Designing a minibinder for an Agrobacterium ArsR family regulator

Our target is a transcriptional regulator of the ArsR family, from Agrobacterium.

Target sequence: MVVVENNLKLQVEASARLLSIMSNSSRIHVLRLLTQREWDVNSLAQHVNLSQSALSQHLKKMRDAKLVEWRQQAQTRYYHCQSNAVLKILDAIADLPYVHHHGVSGADVSHRNTFPL

Starting binder: SRIEELLRRLERALEEGASSDEMDFLFDEAFDELEAMAGELSDEEMVDYLERGARIFIAYRRKYNNQ

Here is the predicted structure of the unmutated complex.
């Protein structure tokens, strides 16, 4: 049974790390973009209105947590994100905005998504 | 404790409609503190604080995503 408790502790620590990284507005915006396609650092920094040094610090934090990876082509690094955990959180966040009500049949629509944690 | 106070500040700030800059600051403080205290917390305390932080984060993103 020791193995089971060790796995739970590791899962809690990994979940805390993931939420710590995603709780920042700039990092969650960057992760959303990186799940959609690759970006080089210069283009991404311009798109999200960060200095290149600030974006590089965010990318290092996400890379150290293994949420993003990069490949090199010539002298340019291109970053991307294929983390299923990130995708699930982004999907859960995005799921609600369209039902506002109107949603036309909105009076009857039960889009009660809760984040599983 | 410091993390308990930070989580309460986050909850109040969300209820009061704080700016995204203020919310980003409070989340950075709260999760940095949780990470710093992780070695000193019991497993139950870690899970409790993580779940509370996650609920506040999800509510924050839902509220600001909806406008």
């Amino acid at each position: 049974m020791v193995v089971v408790e060790n796995n739970l502790k590791l899962q809690v620590e990994a979940s805390a790390r993931l939420l710590s990284i995603m709780s920042n507005s700039s990092r969650i915006h960057v992760l959303r973009l990186l799940t959609q396609r690759e970006w080089d650092v210069n283009s991404l920094a311009q798109h999200v209105n960060l200095s290149q040094s600030a974006l590089s610090q965010h990318l290092k934090k996400m890379r150290d947590a293994k949420l993003v990876e990069w490949r090199q082509q010539a002298q340019t690094r291109y970053y991307h994100c294929q983390s299923n955990a990130v995708l699930k959180i982004l999907d859960a966040i995005a799921d609600l905005p369209y039902v506002h009500h109107h949603g036309v049949s909105g009076a009857d629509v039960s889009h009660r998504n809760t984040f599983p944690l | 404790s410091r993390i308990e106070e930070l989580l309460r500040r986050l909850e109040r700030a969300l209820e009061e409609g704080a700016s995204s800059d203020e919310m980003d600051f409070l989340f950075d403080e709260a999760f940095d503190e949780l990470e710093a205290m992780a070695g000193e917390l019991s497993d139950e305390e870690m899970v409790d604080y993580l779940e509370r932080g996650a609920r506040i984060f999800i509510a924050y993103r839902r509220k600001y995503n909806n406008q």

Every structure and outcome here is a computer's prediction, and none comes from an experiment.

1. When tyrosine in place of Asp43 is introduced into the starting binder, our reference for now, predicted binding holds steady. The starting binder cannot be placed reliably on the target, so we have no earlier contacts to compare. The new ring, on helix 3, lies against the target's Leu8 and Val12 to no clear benefit, and we keep the reference.

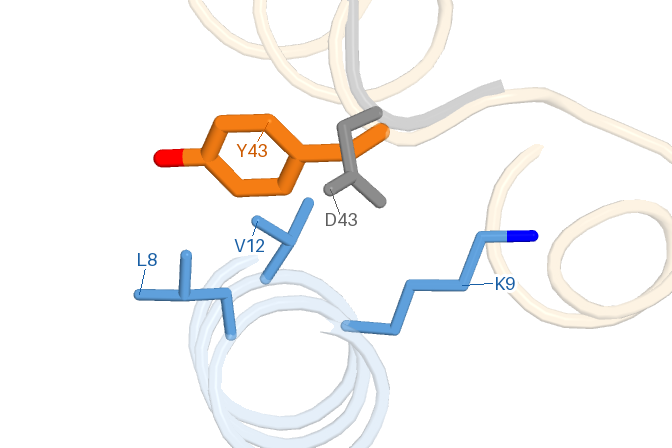
Tyrosine in place of Asp43 near the target's Leu8, Lys9 and Val12, with the old binder laid onto the new pose, the old side chain gray, the new one orange and the target's residues blue. The close-ups each come from a single predicted structure, whose polar contacts are dashed; the text goes by what most predictions agree on, which may be fewer bonds.

2. The predicted effect of tyrosine in place of Ile58 on binding is negative. A branched aliphatic side chain on helix 3 becomes a bulkier, more polar ring. Neither version settles convincingly on the target, so contacts cannot tell us why. Ile58 stays.

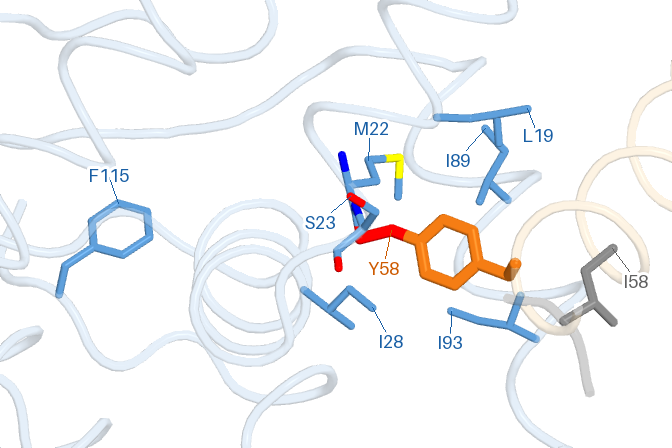
Tyrosine in place of Ile58, with target residues including Ile89, Ile93 and Phe115.

3. The design with tryptophan in place of Phe27 and glutamine in place of Phe57 is thought to be less able to bind. One ring grows on helix 2, while another gives way to a polar amide on helix 3. The placement remains uncertain, so we can blame neither change alone, and we drop both.

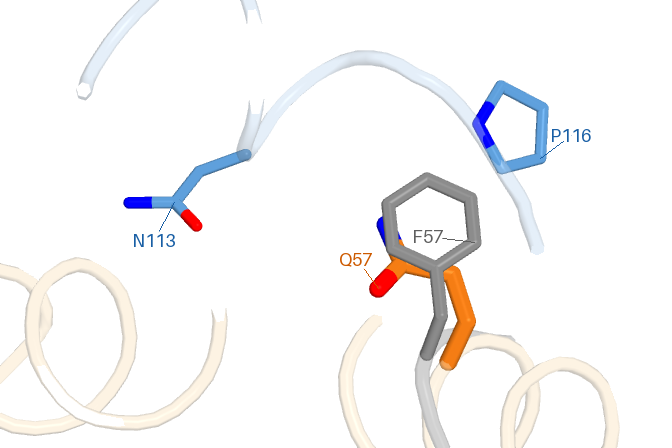
Glutamine in place of Phe57, with the target's Asn113 and Pro116 and the old binder laid onto the new pose.

4. With leucine in place of Asp24 and valine in place of Arg61, modelled binding is worse. Charged residues on helices 2 and 3 both turn hydrophobic, but no dependable interface emerges to explain the loss. The reference stands.

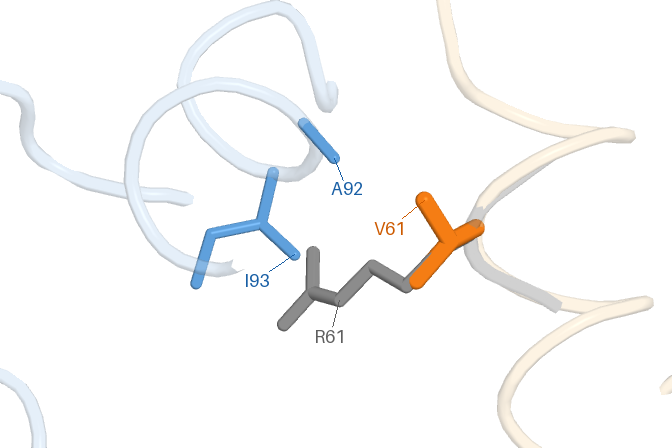
Valine in place of Arg61, with the target's Ala92 and Ile93 and the old binder laid onto the new pose.

5. Threonine in place of Asp24 and valine in place of Leu50, set against the reference, give a predicted tie. We can now see contacts: Thr24 meets the target's Asn24, and Val50, on helix 3, meets its Val12 and Ala16. These bring no net advantage, and neither change is kept.

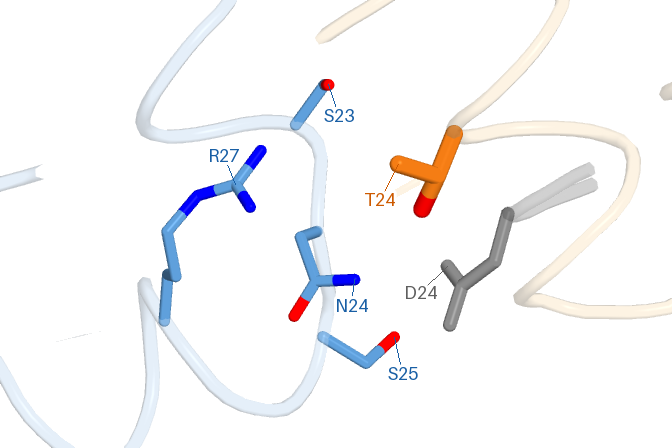
Threonine in place of Asp24, with the target's Ser23, Asn24, Ser25 and Arg27.

6. The design with serine in place of Asn66 will presumably bind on par with the reference. This swaps small polar residues at the end of helix 3. The serine makes no lasting contact with the target, which probably explains the indifference, and we keep Asn66.

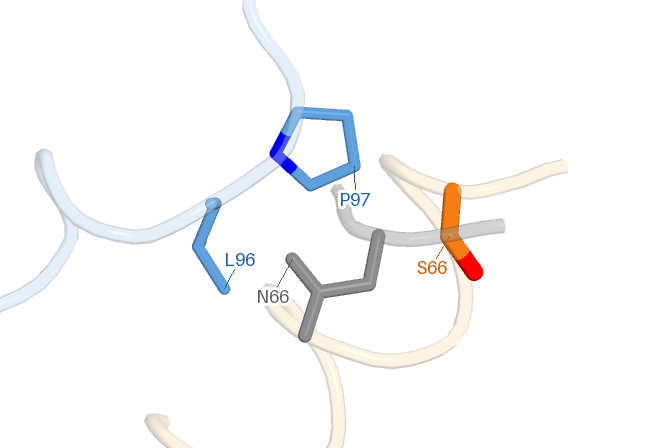
Serine in place of Asn66, with the target's Leu96 and Pro97.

7. When we put valine in place of Ala38, predicted binding improves. Where the reference had no reliable placement, this design rests Val38, at the end of helix 2, against the target's Lys9 and Glu13. Both are charged, but their side chains have hydrocarbon stems that valine can plausibly cover better than alanine. This becomes the reference.

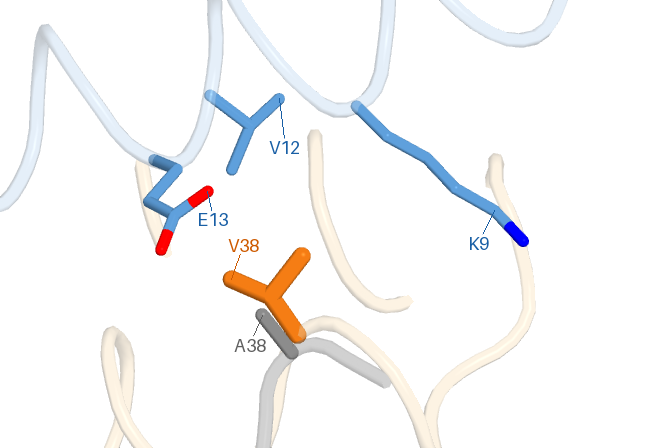
Valine in place of Ala38, with the target's Lys9, Val12 and Glu13 and the old binder laid onto the new pose.

8. The computed effect of leucine in place of Phe27 is strongly positive. The ring, on helix 2, leaned on the target's Ser23, whereas leucine only grazes it. The binder's Asp24 now reaches that serine, Val38 adds the target's Val12, and Phe57 shifts from the target's Ser23 to its Ile28. The binder's Asp28 loses a salt bridge to the target's Arg27, but its Asp43 escapes the like charge of the target's Glu5. Perhaps the smaller side chain lets the whole binder seat better. This is our new reference.

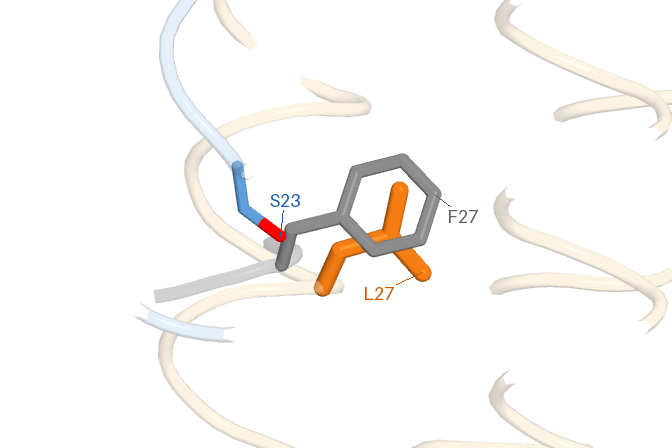
Leucine in place of Phe27, with the target's Ser23.

9. Valine in place of Leu50, now on its own, is thought to leave the binder far less able to bind. Leucine sits snugly against the target's Val12 and Ser15, while the shorter valine merely brushes these, Ala16 and Leu19. The binder's Phe57 regains the target's Ser23, but helix 2 loses contacts with the target's Ala16, Ser20 and Ser23. Leucine's reach seems to matter in a well-seated interface, which the reference for design 5 lacked. We keep Leu50.

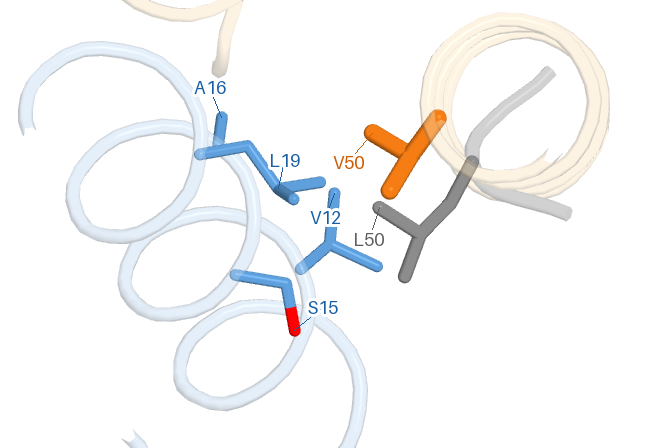
Valine in place of Leu50, with the target's Val12, Ser15, Ala16 and Leu19.

10. With alanine in place of Met46 and phenylalanine in place of Arg61, both on helix 3, predicted binding is better. Methionine touched the target's Leu8, Lys9 and Val12, and alanine retains only Val12. Arginine hydrogen-bonded to the target's Ser25 and lay along Ile28 and Ile93. Phenylalanine gives up that bond but spreads over all of these, plus Ser23 and Asn24.

Nearby, the binder's Phe57 moves from the target's Ile28 back to Ser23, its Tyr64 meets the target's Ser25, and its Asn65 hydrogen-bonds to the target's Arg32. A broad ring plausibly suits this uncharged patch, though we cannot divide the credit between the changes. Both enter the reference.

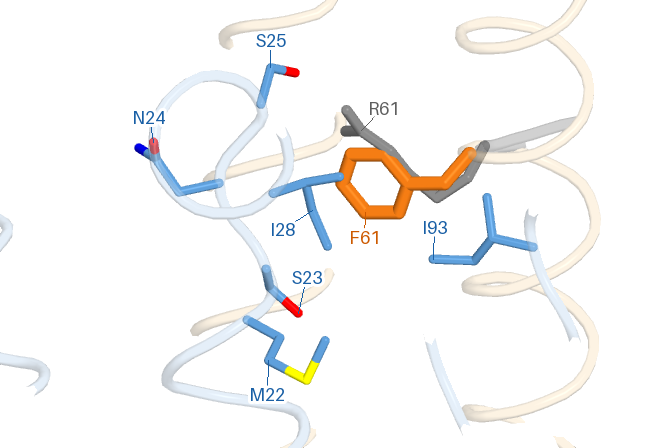
Phenylalanine in place of Arg61, with target residues including Ser23, Asn24, Ser25, Ile28 and Ile93.

11. Phenylalanine in place of Asn65 versus the reference is a predicted draw. Near the end of helix 3, asparagine hydrogen-bonds to the target's Arg32 and touches Ile93. The ring instead lies against Ile28, His29 and Arg32. The new packing may simply offset what is lost, and Asn65 stays.

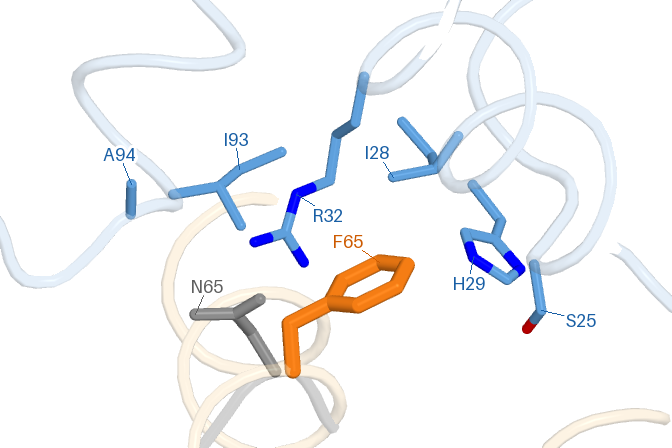
Phenylalanine in place of Asn65, with target residues including Ile28, His29, Arg32 and Ile93.

12. The design with alanine in place of Glu35 will presumably bind as well as the reference. This helix 2 glutamate forms a salt bridge with the target's Arg17 but sits near its Glu13. Alanine still touches Arg17 and removes attraction and repulsion together, so they may cancel. The binder's Glu51 also picks up the target's Leu117, while its Asp32 loses a hydrogen bond to the target's Ser20. The reference is unchanged.

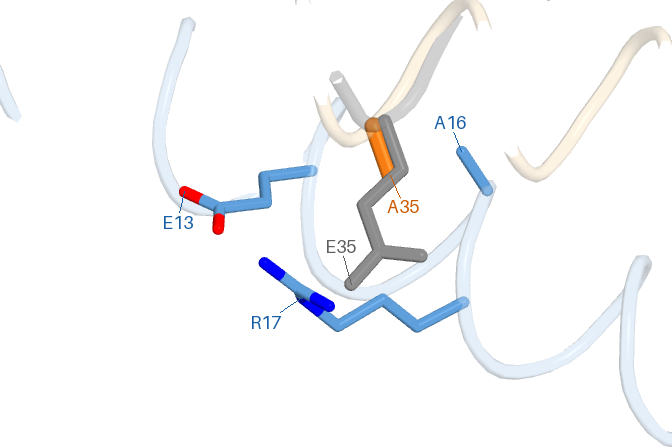
Alanine in place of Glu35, with the target's Glu13, Ala16 and Arg17.

13. When glutamine goes in place of Asp24, modelled binding holds steady. Both residues touch the target's Ser23 and Asn24 and hydrogen-bond to the backbone of Ser25. Glutamine loses the bond to that serine's side chain, while the binder's Ile58 gains the target's Ile93. The negative charge appears dispensable, but we keep Asp24.

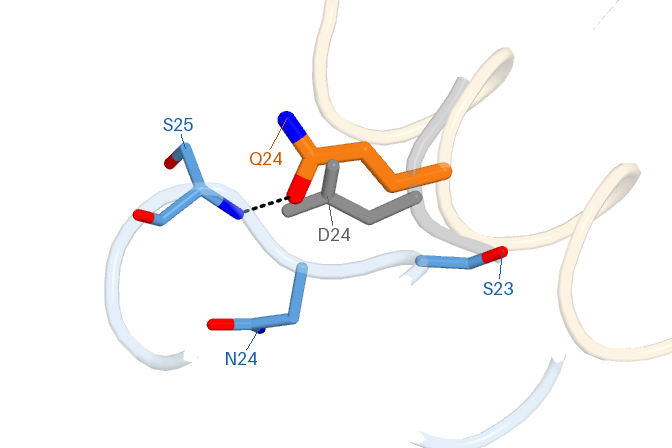
Glutamine in place of Asp24, with the target's Ser23, Asn24 and Ser25.

14. The expected effect of phenylalanine in place of the binder's Ser20 and methionine in place of Arg62 is negative. At the start of helix 2, either residue only skims the target's Ser25. On helix 3, Arg62 forms a salt bridge with the target's Asp95 and a hydrogen bond to the backbone of Ala92, whereas methionine keeps only the contact with Ile93. Those lost polar links are the likelier cause, though neither change is tested alone. We drop both.

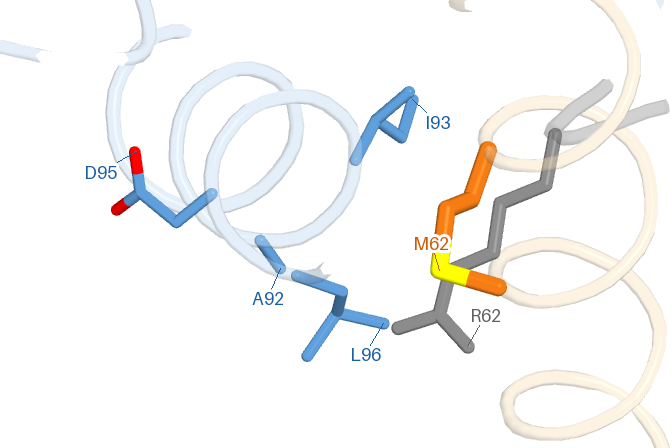
Methionine in place of Arg62, with the target's Ala92, Ile93, Asp95 and Leu96.

15. Proline in place of Ser19 and threonine in place of Met37 are thought to leave the binder just as able to bind. Position 19 is in a loop and position 37 is on helix 2. Neither holds a contact with the target before or after, which fits the result, and the reference stands.

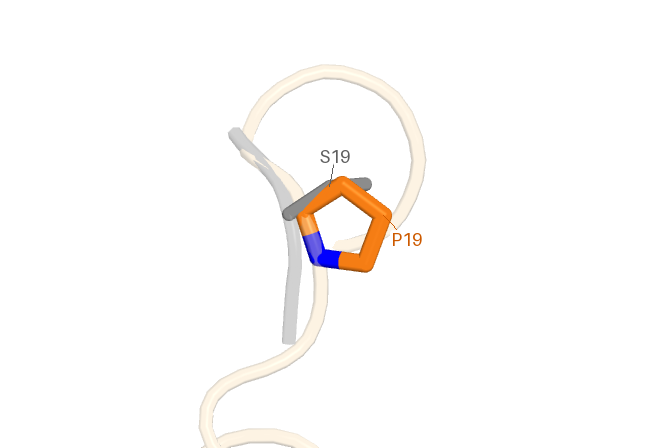
Proline in place of Ser19, with no target residue close enough to be drawn.

16. With glutamate in place of the binder's Ser20, predicted binding is essentially unaffected. The longer side chain reaches the target's Ser25 more fully than serine does, but the binder's Asp24 slips off the target's Ser23. It looks like an even trade, and we keep the serine.

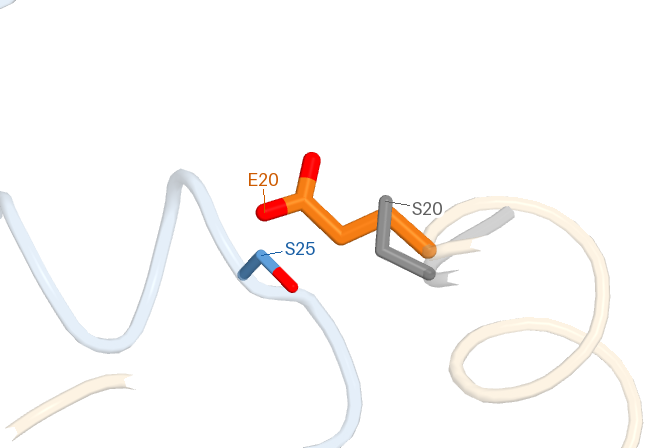
Glutamate in place of the binder's Ser20, with the target's Ser25.

17. Serine in place of Asp28 and phenylalanine in place of Asn65 come out level with the reference in predicted binding. On helix 2, aspartate hydrogen-bonds to the target's Ser20, while serine makes only glancing contact there and at Ser23. Phe65 again trades the bond to the target's Arg32 for packing against Ile28, His29 and Arg32. Since that change alone was neutral, the Asp28 bond is probably dispensable too. Neither change is kept.

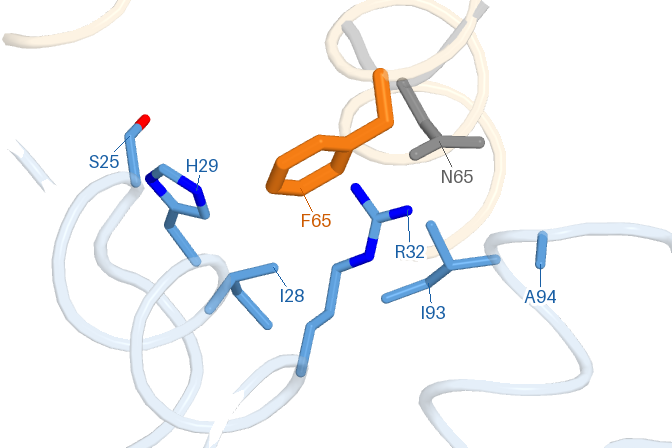
Phenylalanine in place of Asn65, with target residues including Ile28, His29 and Arg32.

The best design overall is design 10, which carries Leu27, Val38, Ala46 and Phe61. It has a confidently modelled interface and is predicted to bind far better than the starting binder.

Final binder: SRIEELLRRLERALEEGASSDEMDFLLDEAFDELEAMVGELSDEEAVDYLERGARIFIAYFRKYNNQ

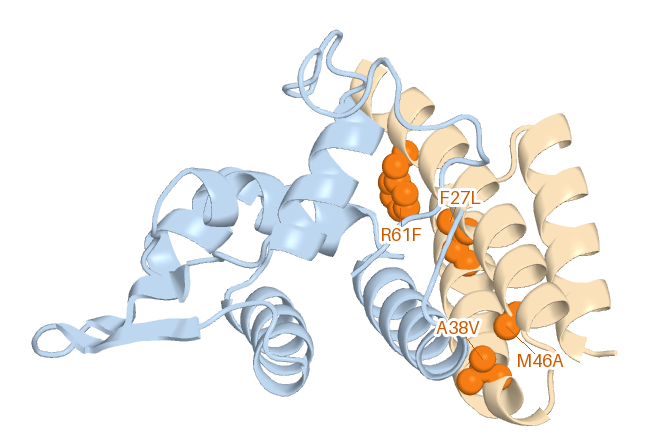
The whole final complex, with the target pale blue, the binder pale orange and the side chains that differ from the start as orange spheres.

So what does this target want? The predictions favor a hydrophobic face, built from helices 2 and 3, along the target's helix from Leu8 to Ser20. The binder's Phe31, Leu34, Val38, Ala46, Val47 and Leu50 supply it. The clearest evidence is for valine over alanine at 38 and leucine over valine at 50. At 27, leucine is strongly preferred to phenylalanine, despite touching the target less.

Further along, the predictions favor the binder's Phe57, Ile58 and Phe61 over the patch that includes the target's Met22, Ile28, Ile89, Ile93 and Phe115, although Phe61 is only tested together with Ala46. Beside them, Arg62 looks worth keeping for its links to the target's Asp95 and Ala92.

Other polar contacts seem negotiable, since binder positions 20, 24, 28, 35 and 65 each accept a substitute with no predicted gain or loss. What the predictions advise against is a shorter side chain at 50, tyrosine at 58 and, more tentatively, an aromatic ring at 27 or the loss of the positive charge at 62.